The target was galactokinase from Klebsiella pneumoniae.

Target sequence: SMPFCLEVLFINSNFKFSFVGSEYNTRREQCETGARFFQQPALRDVTLEQFNAVAHELDPVVAKRVRHVLTENARTVEAASALEKGDLKRMGELMAESHASMRDDFEITVPQIDTLVEIVKAAIGDKGGVRMTGGGFGGCVVALIPEDLVDTVQQAVANEYEAKTGIKETFYVCKPSQGAGQC

Starting minibinder sequence: DNSDELIKFFEEKFKERKEFYRKNNIDFDEEELDKMLDEAKELIKKGKYLALVLYVMRYLKFF

Predicted complex (target, then binder):
């Protein structure tokens, strides 16, 4: 079990998912272009060492998409290890890096989601993690935080999100079951 | 119990994703998406929210 009580928050931005069909196809095509560059069926078969050796030869935008996919694969493996060890600080770092990668390298976030993530991040500091979840271009944010910060986060989001975006959020507060960090 | 509300939320989001794919003529494996939703629902029903966090972090890998 975890050495402290963690809670999971899902926060729906309630931003309407639209205007993204061509953006989805573009990302898929860019990833396929990257995989073909390495003569592989998919990017999951490409190592970071292979990529780093020749990244400068790729189209710069394709290189960003490839970097995101490869580093995100690595982050998800490390996240499982960090969570198993109860290393919430490292888990939070990985979630923040994942979000930054989705925003900057894969370019699949929207301002409303980034605002929501920033509000939560400011409230939790290095004591938890937060990132976008789902297929991108809107949707939901997931946060992993100590139980004693839940009210602080809820209040911060309630005070700031609608004020900054004009949209009211929806919260889902989830307590882990026994054996997953019970207090 | 928030589990029913969260399950409904996930069902709605997966339905919206499928409709998005169909509307935009994007090929997708419907059986794979249905299995992903079922797995998420089982984690929610069992209260395994830490595992759900790891699961949702992997979501984009199927695109």
């Amino acid at each position: 079990s975890m050495p402290f009580c963690l809670e999971v928050l899902f926060i729906n931005s309630n931003f309407k998912f639209s205007f993204v069909g061509s953006e989805y196809n573009t990302r898929r095509e860019q990833c396929e272009t990257g995989a073909r560059f390495f003569q592989q069926p998919a990017l999951r078969d490409v190592t970071l060492e292979q990529f780093n050796a020749v990244a400068h030869e790729l189209d710069p935008v394709v290189a960003k998409r490839v970097r995101h996919v490869l580093t995100e694969n690595a982050r998800t493996v490390e996240a499982a290890s960090a969570l198993e060890k109860g290393d919430l600080k490292r888990m939070g770092e990985l979630m923040a890096e994942s979000h930054a990668s989705m925003r900057d390298d894969f370019e699949i976030t929207v301002p409303q989601i980034d605002t929501l993530v920033e509000i939560v991040k400011a409230a939790i500091g290095d004591k938890g993690g937060v990132r976008m979840t789902g297929g991108g271009f809107g949707g939901c944010v997931v946060a992993l935080i100590p139980e004693d910060l839940v009210d602080t986060v809820q209040q911060a989001v309630a005070n700031e999100y609608e004020a900054k975006t004009g949209i009211k959020e929806t919260f889902y507060v989830c307590k882990p079951s026994q054996g997953a960090g019970q207090c | 119990d928030n589990s029913d509300e969260l399950i409904k939320f996930f069902e709605e989001k997966f339905k919206e994703r499928k409709e998005f794919y169909r509307k935009n003529n994007i090929d997708f494996d419907e059986e794979e998406l249905d299995k992903m939703l079922d797995e998420a629902k089982e984690l929610i029903k069992k209260g395994k929210y830490l595992a759900l966090v790891l699961y949702v972090m992997r979501y984009l890998k199927f695109f």

All complexes described here were modelled, and the binding outcomes are predictions drawn from them, not measurements.

Upon the binder swaps Glu39Arg and Leu60Met, the complex was predicted to form more readily, and this design became the template. Position 39, in helix 2, made no lasting contact with the target as either residue. In the C-terminal loop, Leu60 had only grazed the target's Gly134 and Gly135, whereas the longer, flexible Met60 lay against its Phe137. The binder's Phe63 also picked up target Phe106, while its Leu50 left target Leu83. Methionine against an aromatic ring was a plausible source of the gain, but neither swap was tested alone.

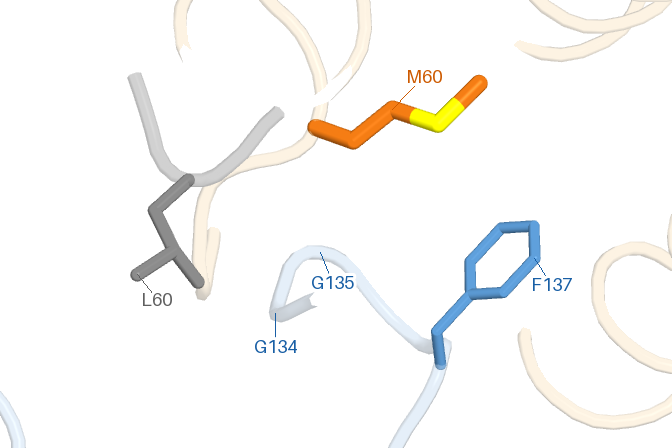
Leu60Met near target Gly134, Gly135 and Phe137, with the old binder laid onto the new pose, the old side chain gray, the new one orange and target residues blue. Only one of the repeated predictions is pictured each time, with dashes for its possible hydrogen bonds; the text goes by what most predictions agree on, which may be fewer bonds.

With Tyr21Leu and Lys61Arg, the design was expected to roughly match the template, which was kept. In helix 1, Leu21 rested against target Tyr24 as the tyrosine had, suggesting that this contact did not require a ring. In the C-terminal loop, Arg61 kept the lysine's hydrogen bond to target Asn73 and also reached target Glu72. The backbone hydrogen bond from binder Gly47 to target Ser177 was lost.

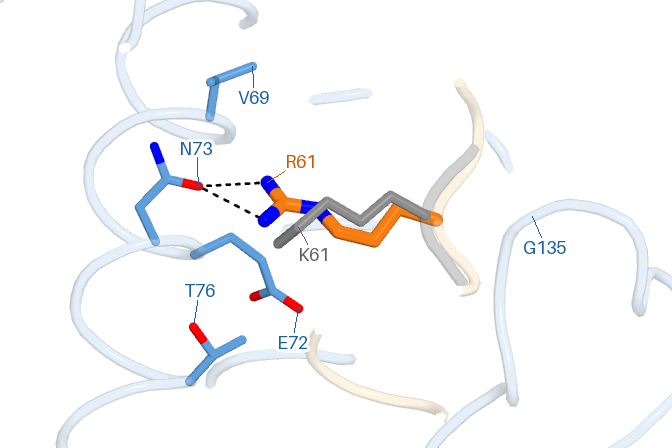
Lys61Arg with target Glu72, Asn73 and Thr76.

Versus the template, the variant carrying Glu5Phe, Val53Ser and Met57Tyr was predicted to be a far weaker binder, and it was dropped. Phe5 in helix 1 met target Tyr172, as the glutamate had. In helix 3, Ser53 still touched target Val8, but brought a hydroxyl to a greasy surface. The stiffer Tyr57 kept target Arg131 and exchanged Ala79 for Thr76. Helix 1 also lost contacts with target Asn12, Phe19 and Gly21. A poorer fit of helix 3 may have unsettled the binder, though no single swap could be blamed.

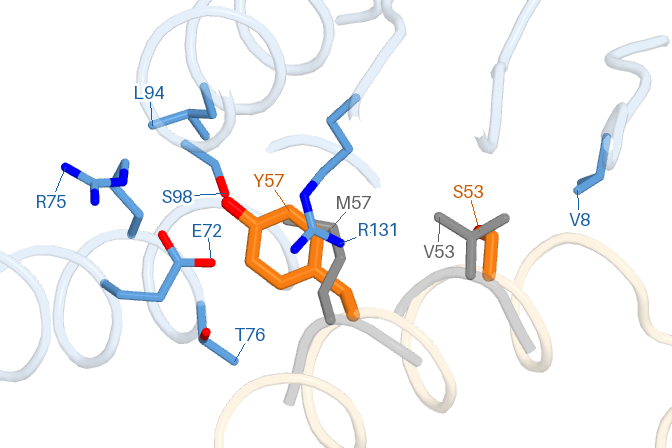
Met57Tyr and Val53Ser with target Val8, Thr76 and Arg131.

Lys61Arg on its own left the predicted affinity about as it was, and the template stayed. Arginine again held target Asn73 and touched Glu72, and the bond from binder Gly47 to target Ser177 again disappeared. Either long, basic side chain seemed to suit this polar spot. The result also implied that Tyr21Leu had been close to neutral.

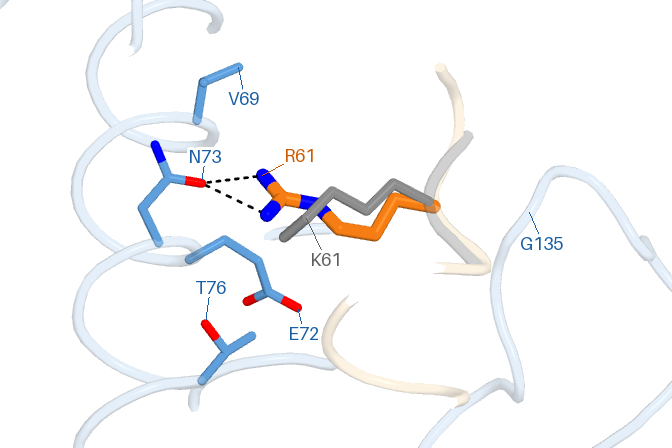
Lys61Arg beside target Val69, Glu72 and Asn73.

Upon Phe20Tyr, Leu50Asp and Leu54Ala, the modelled complex formed much less readily, and the swaps were discarded. In helix 1, Tyr20 hydrogen-bonded to the backbone of target Gly21 and kept Tyr24, but gave up Phe19 and Val20. In helix 3, Leu50 had covered target Pro176 and Ala180, and Leu54 had covered Ala79, Ala80 and Leu83. Asp50 merely brushed target Val8 and Leu83, and Ala54 hardly reached Leu83. Contacts with target Tyr172 and Val173 were lost too. Replacing leucines with a charge and a methyl group on a nonpolar surface was probably costly, although the swaps were not separated.

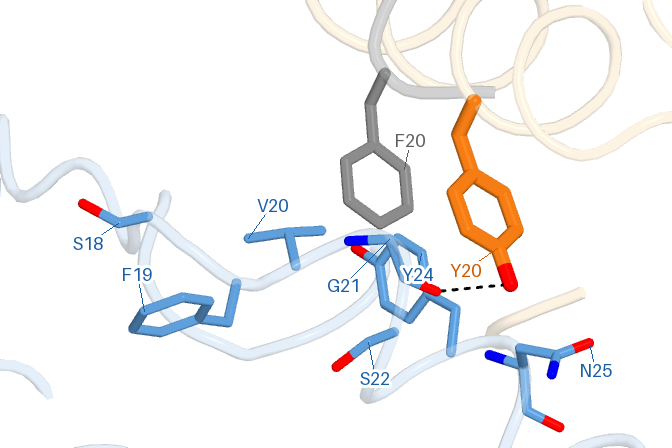
Phe20Tyr with target Phe19, Val20, Gly21 and Tyr24.

With Phe9Leu, the design was predicted to outperform the template, and it took over that role. Leu9, in helix 1, touched the same target residues as the phenylalanine: Asn12, Cys140 and Tyr172. Elsewhere, binder Phe20 gained target Phe137, and binder Arg58 lost target Thr76. The smaller side chain may have let the helix settle more comfortably, but its own contacts did not explain the gain.

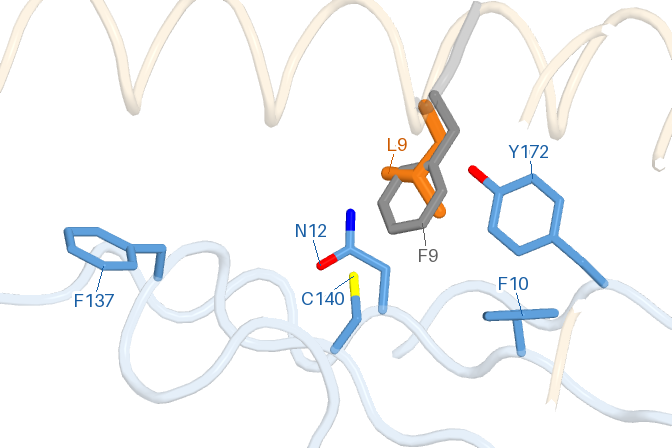
Phe9Leu with target Asn12, Cys140 and Tyr172.

Versus the new template, the variant with Asn2Val and Lys61Arg was probably about as good a binder, and it was not adopted. At the start of helix 1, Asn2 had hydrogen-bonded to the backbone of target Val173, while Val2 leaned on target Tyr172 and Cys174. Arg61 behaved as before, and binder Arg17 lost target Phe137. Since Lys61Arg alone had changed little, exchanging a hydrogen bond for nonpolar contact at position 2 looked like an even trade.

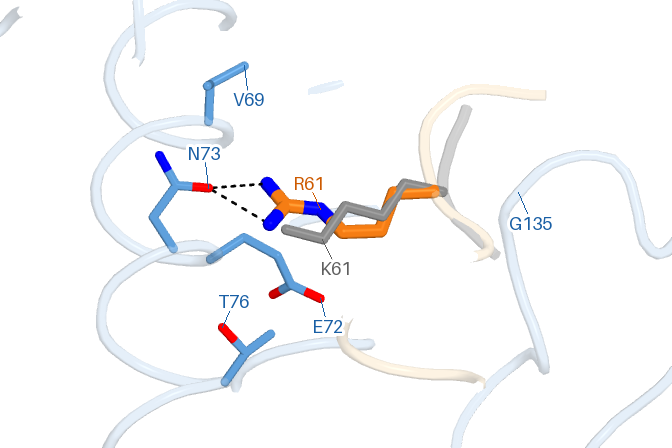
Lys61Arg near target Glu72, Asn73 and Gly135.

Arg17Phe and Asn24Thr, both in helix 1, together weakened the predicted affinity and were left out. Arg17 had lain along target Phe137, but Phe17 turned to target Tyr24, Gly135 and Gly136. Thr24 still touched target Gly21 but lacked the asparagine's hydrogen bond to its backbone. Binder Phe20 also lost target Phe137, and binder Phe62 lost target Arg27. The missing hydrogen bond and the thinner cover over Phe137 could each have contributed.

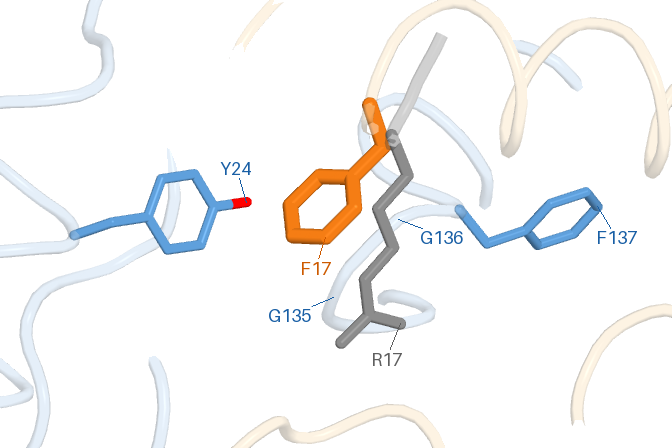
Arg17Phe with target Tyr24, Gly135, Gly136 and Phe137.

Upon Asp27Glu, the complex was predicted to form about as readily, so the template was unchanged. Neither acid, in the loop after helix 1, engaged the target in a sustained way. Binder Phe20 slipped off target Phe137, and binder Phe62 off target Gly135, without evident cost, a sign that such contacts could come and go without deciding an outcome.

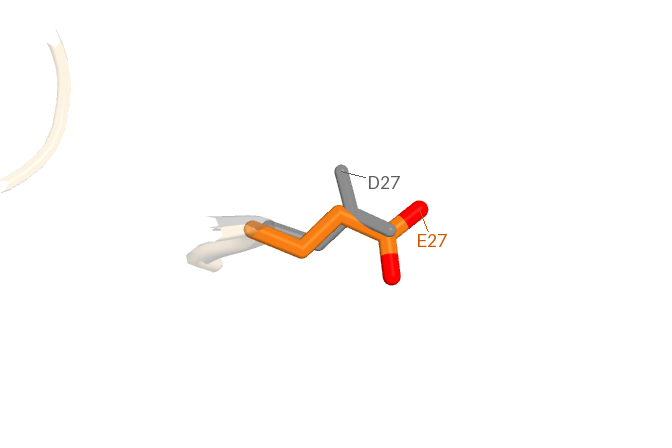
Asp27Glu, with no target residue close enough to be drawn.

With Leu6Phe, the template was expected to remain the better binder, and it was retained. In helix 1, Phe6 kept the leucine's contacts with target Phe10 and Tyr172 and added Cys174, while binder Met57 gained target Met91. However, binder Arg17 and Phe20 both left target Phe137, and binder Phe62 left target Gly135. The ring may have been too bulky for this site, shifting the helix at the expense of contacts farther along it.

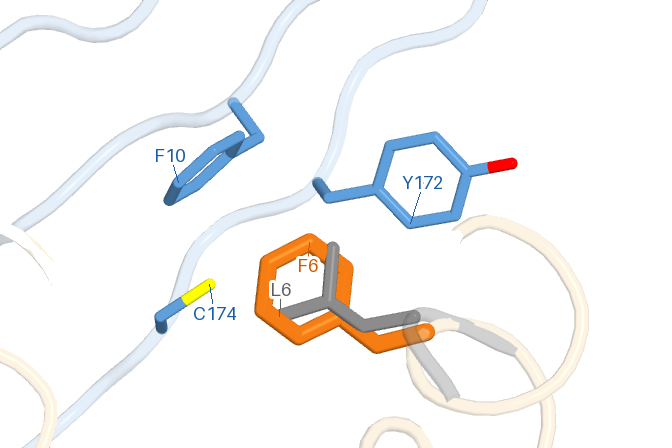
Leu6Phe with target Phe10, Tyr172 and Cys174.

Versus the template, the variant with Phe20Tyr, Val53Phe and Lys61Ile was probably the weaker binder, and it was set aside. Tyr20 hydrogen-bonded to the target backbone from Phe19 to Gly21, but lost the phenylalanine's nonpolar contact with Phe19 and Phe137. Phe53 reached past target Val8 to Met91, Met95, Val142 and Leu144, yet binder Leu54 and Met57 both came off target Ala79, as if the ring had propped helix 3 away. Ile61 could not hydrogen-bond to target Asn73 and only skimmed Gly134 and Gly135. Any of these swaps could have been responsible.

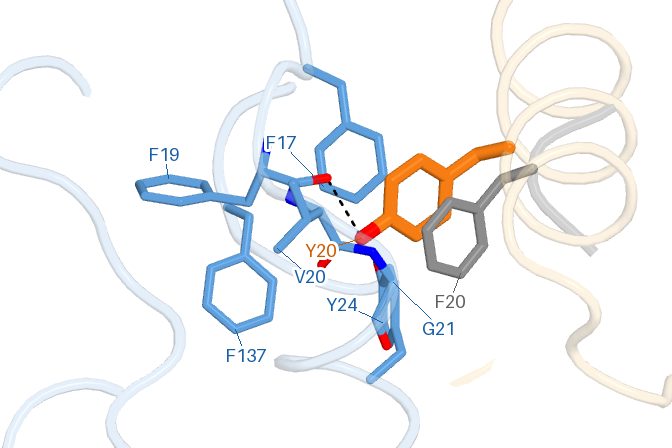
Phe20Tyr with target Phe19, Val20, Gly21, Tyr24 and Phe137.

Phe10Val, Phe20Ile and Ile26Leu together lowered the predicted affinity and were not carried forward. In helix 1, the binder's Phe10 had met the target's own Phe10, a contact the short valine could not maintain. Ile20 kept target Val20 and Tyr24 but lost Phe19, Gly21 and Phe137. In the following loop, Leu26 added target Asn25 and Arg28 to Tyr24. Binder Asn24 also lost its hydrogen bond to target Gly21. Removing the aromatic rings probably outweighed what the loop gained.

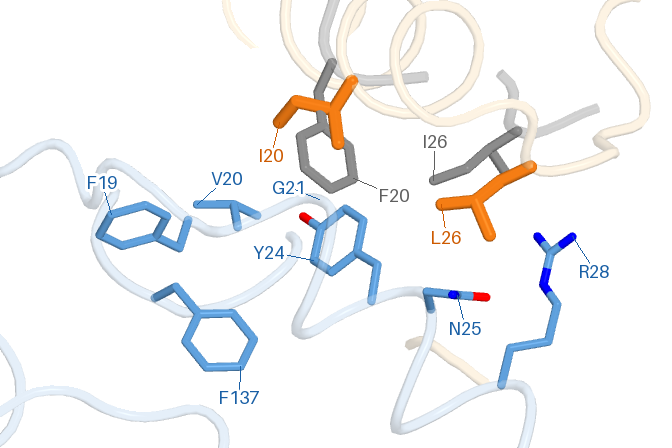
Phe20Ile and Ile26Leu with target Val20, Tyr24, Asn25 and Arg28.

Upon Leu52Lys, the complex was predicted to form far less readily, and the template stood. Leu52, in helix 3, had sat against target Phe10. The lysine variant could not be placed on the target reliably, so its contacts were unknown. Burying a charge at a hydrophobic site, or disturbing the binder's own core, could explain the loss.

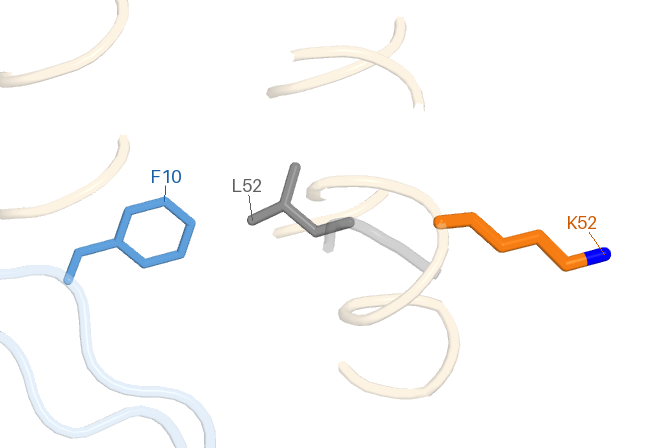
Leu52Lys beside target Phe10, with the variant laid onto the earlier design's pose.

With Asn2Val, Lys13Met and Phe63Val, the design was expected to outperform the template, and it replaced it. Val2 again traded the bond to target Val173 for contact with Tyr172. In helix 1, Lys13 had hydrogen-bonded to the backbone of target Gly138, whereas Met13 nestled against target Thr133, Phe137 and Cys140. The terminal Val63 kept target Tyr24 and Phe106 but released Arg27 and Arg28. Binder Phe14 joined target Phe137 as binder Phe20 left it, binder Met60 gained target Thr133, and binder Arg17 bonded to the backbone of target Gly135. Asn2Val had looked neutral earlier, so hydrophobic packing around Met13 was an appealing explanation, though Phe63Val may have contributed.

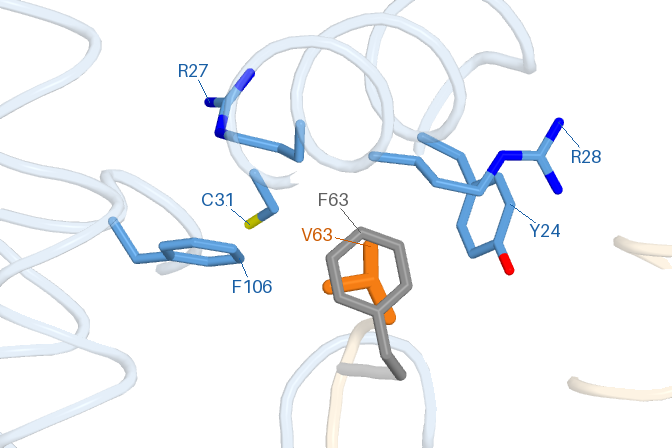
Phe63Val with target Tyr24, Arg27, Arg28 and Phe106.

Versus that template, the Tyr49Val variant was probably the weaker binder, and it was not kept. In helix 3, Val49 touched the same target residues as the tyrosine: Val8, Cys174, Lys175 and Pro176. Binder Leu6 and Leu50 gained contacts nearby, but binder Val2 lost target Tyr172, and binder Met13 and Phe14 lost target Phe137. The broad ring may have filled this site more fully and helped hold helix 1 in position.

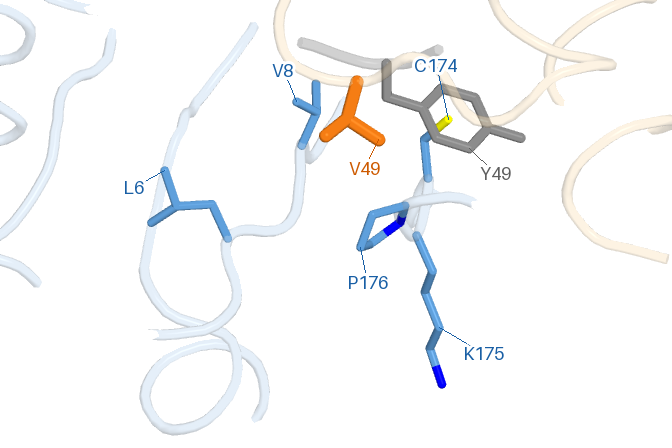
Tyr49Val with target Val8, Cys174, Lys175 and Pro176.

The best design carried Asn2Val, Phe9Leu, Lys13Met, Glu39Arg, Leu60Met and Phe63Val. It was predicted to bind far better than the starting design, with a confidently modelled interface.

Final sequence: DVSDELIKLFEEMFKERKEFYRKNNIDFDEEELDKMLDRAKELIKKGKYLALVLYVMRYMKFV

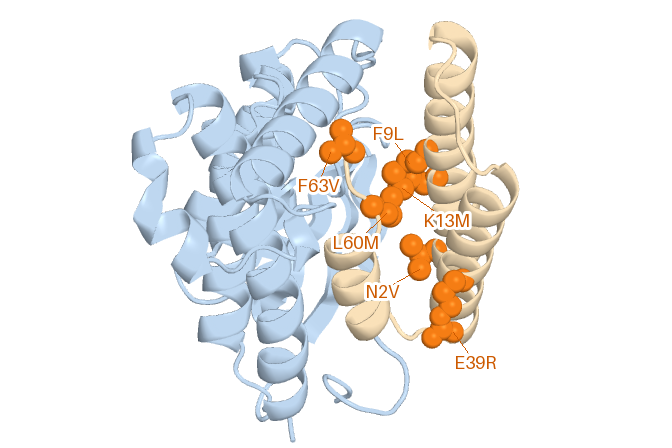
The whole final complex, with the target pale blue, the binder pale orange and the side chains that differ from the start as orange spheres.

Overall, the predictions favored a largely hydrophobic face built from binder helices 1 and 3 and the C-terminal loop. Against target Phe10, Asn12 and Tyr172, leucine did better than phenylalanine at binder positions 6 and 9. The favored designs covered target Thr133 and Phe137 with methionines at 13 and 60, and kept phenylalanines at 10 and 20, although these choices were only tested in combinations. In helix 3, the predictions preferred tyrosine at 49 and leucine at 52, and the best design retained aliphatic residues at 50, 53, 54 and 57, facing target Val8, Ala79, Leu83 and Pro176.

At the polar edges, the favored designs kept binder Arg17 and Asn24 for hydrogen bonds to the target backbone, and lysine or arginine served equally at 61. Binder positions 2, 21 and 27 appeared tolerant of the swaps tried. The predictions argued against a charge at 52, extra bulk at 6 and shrinking Tyr49, and, less directly, against polar or undersized residues elsewhere on the hydrophobic face of helix 3.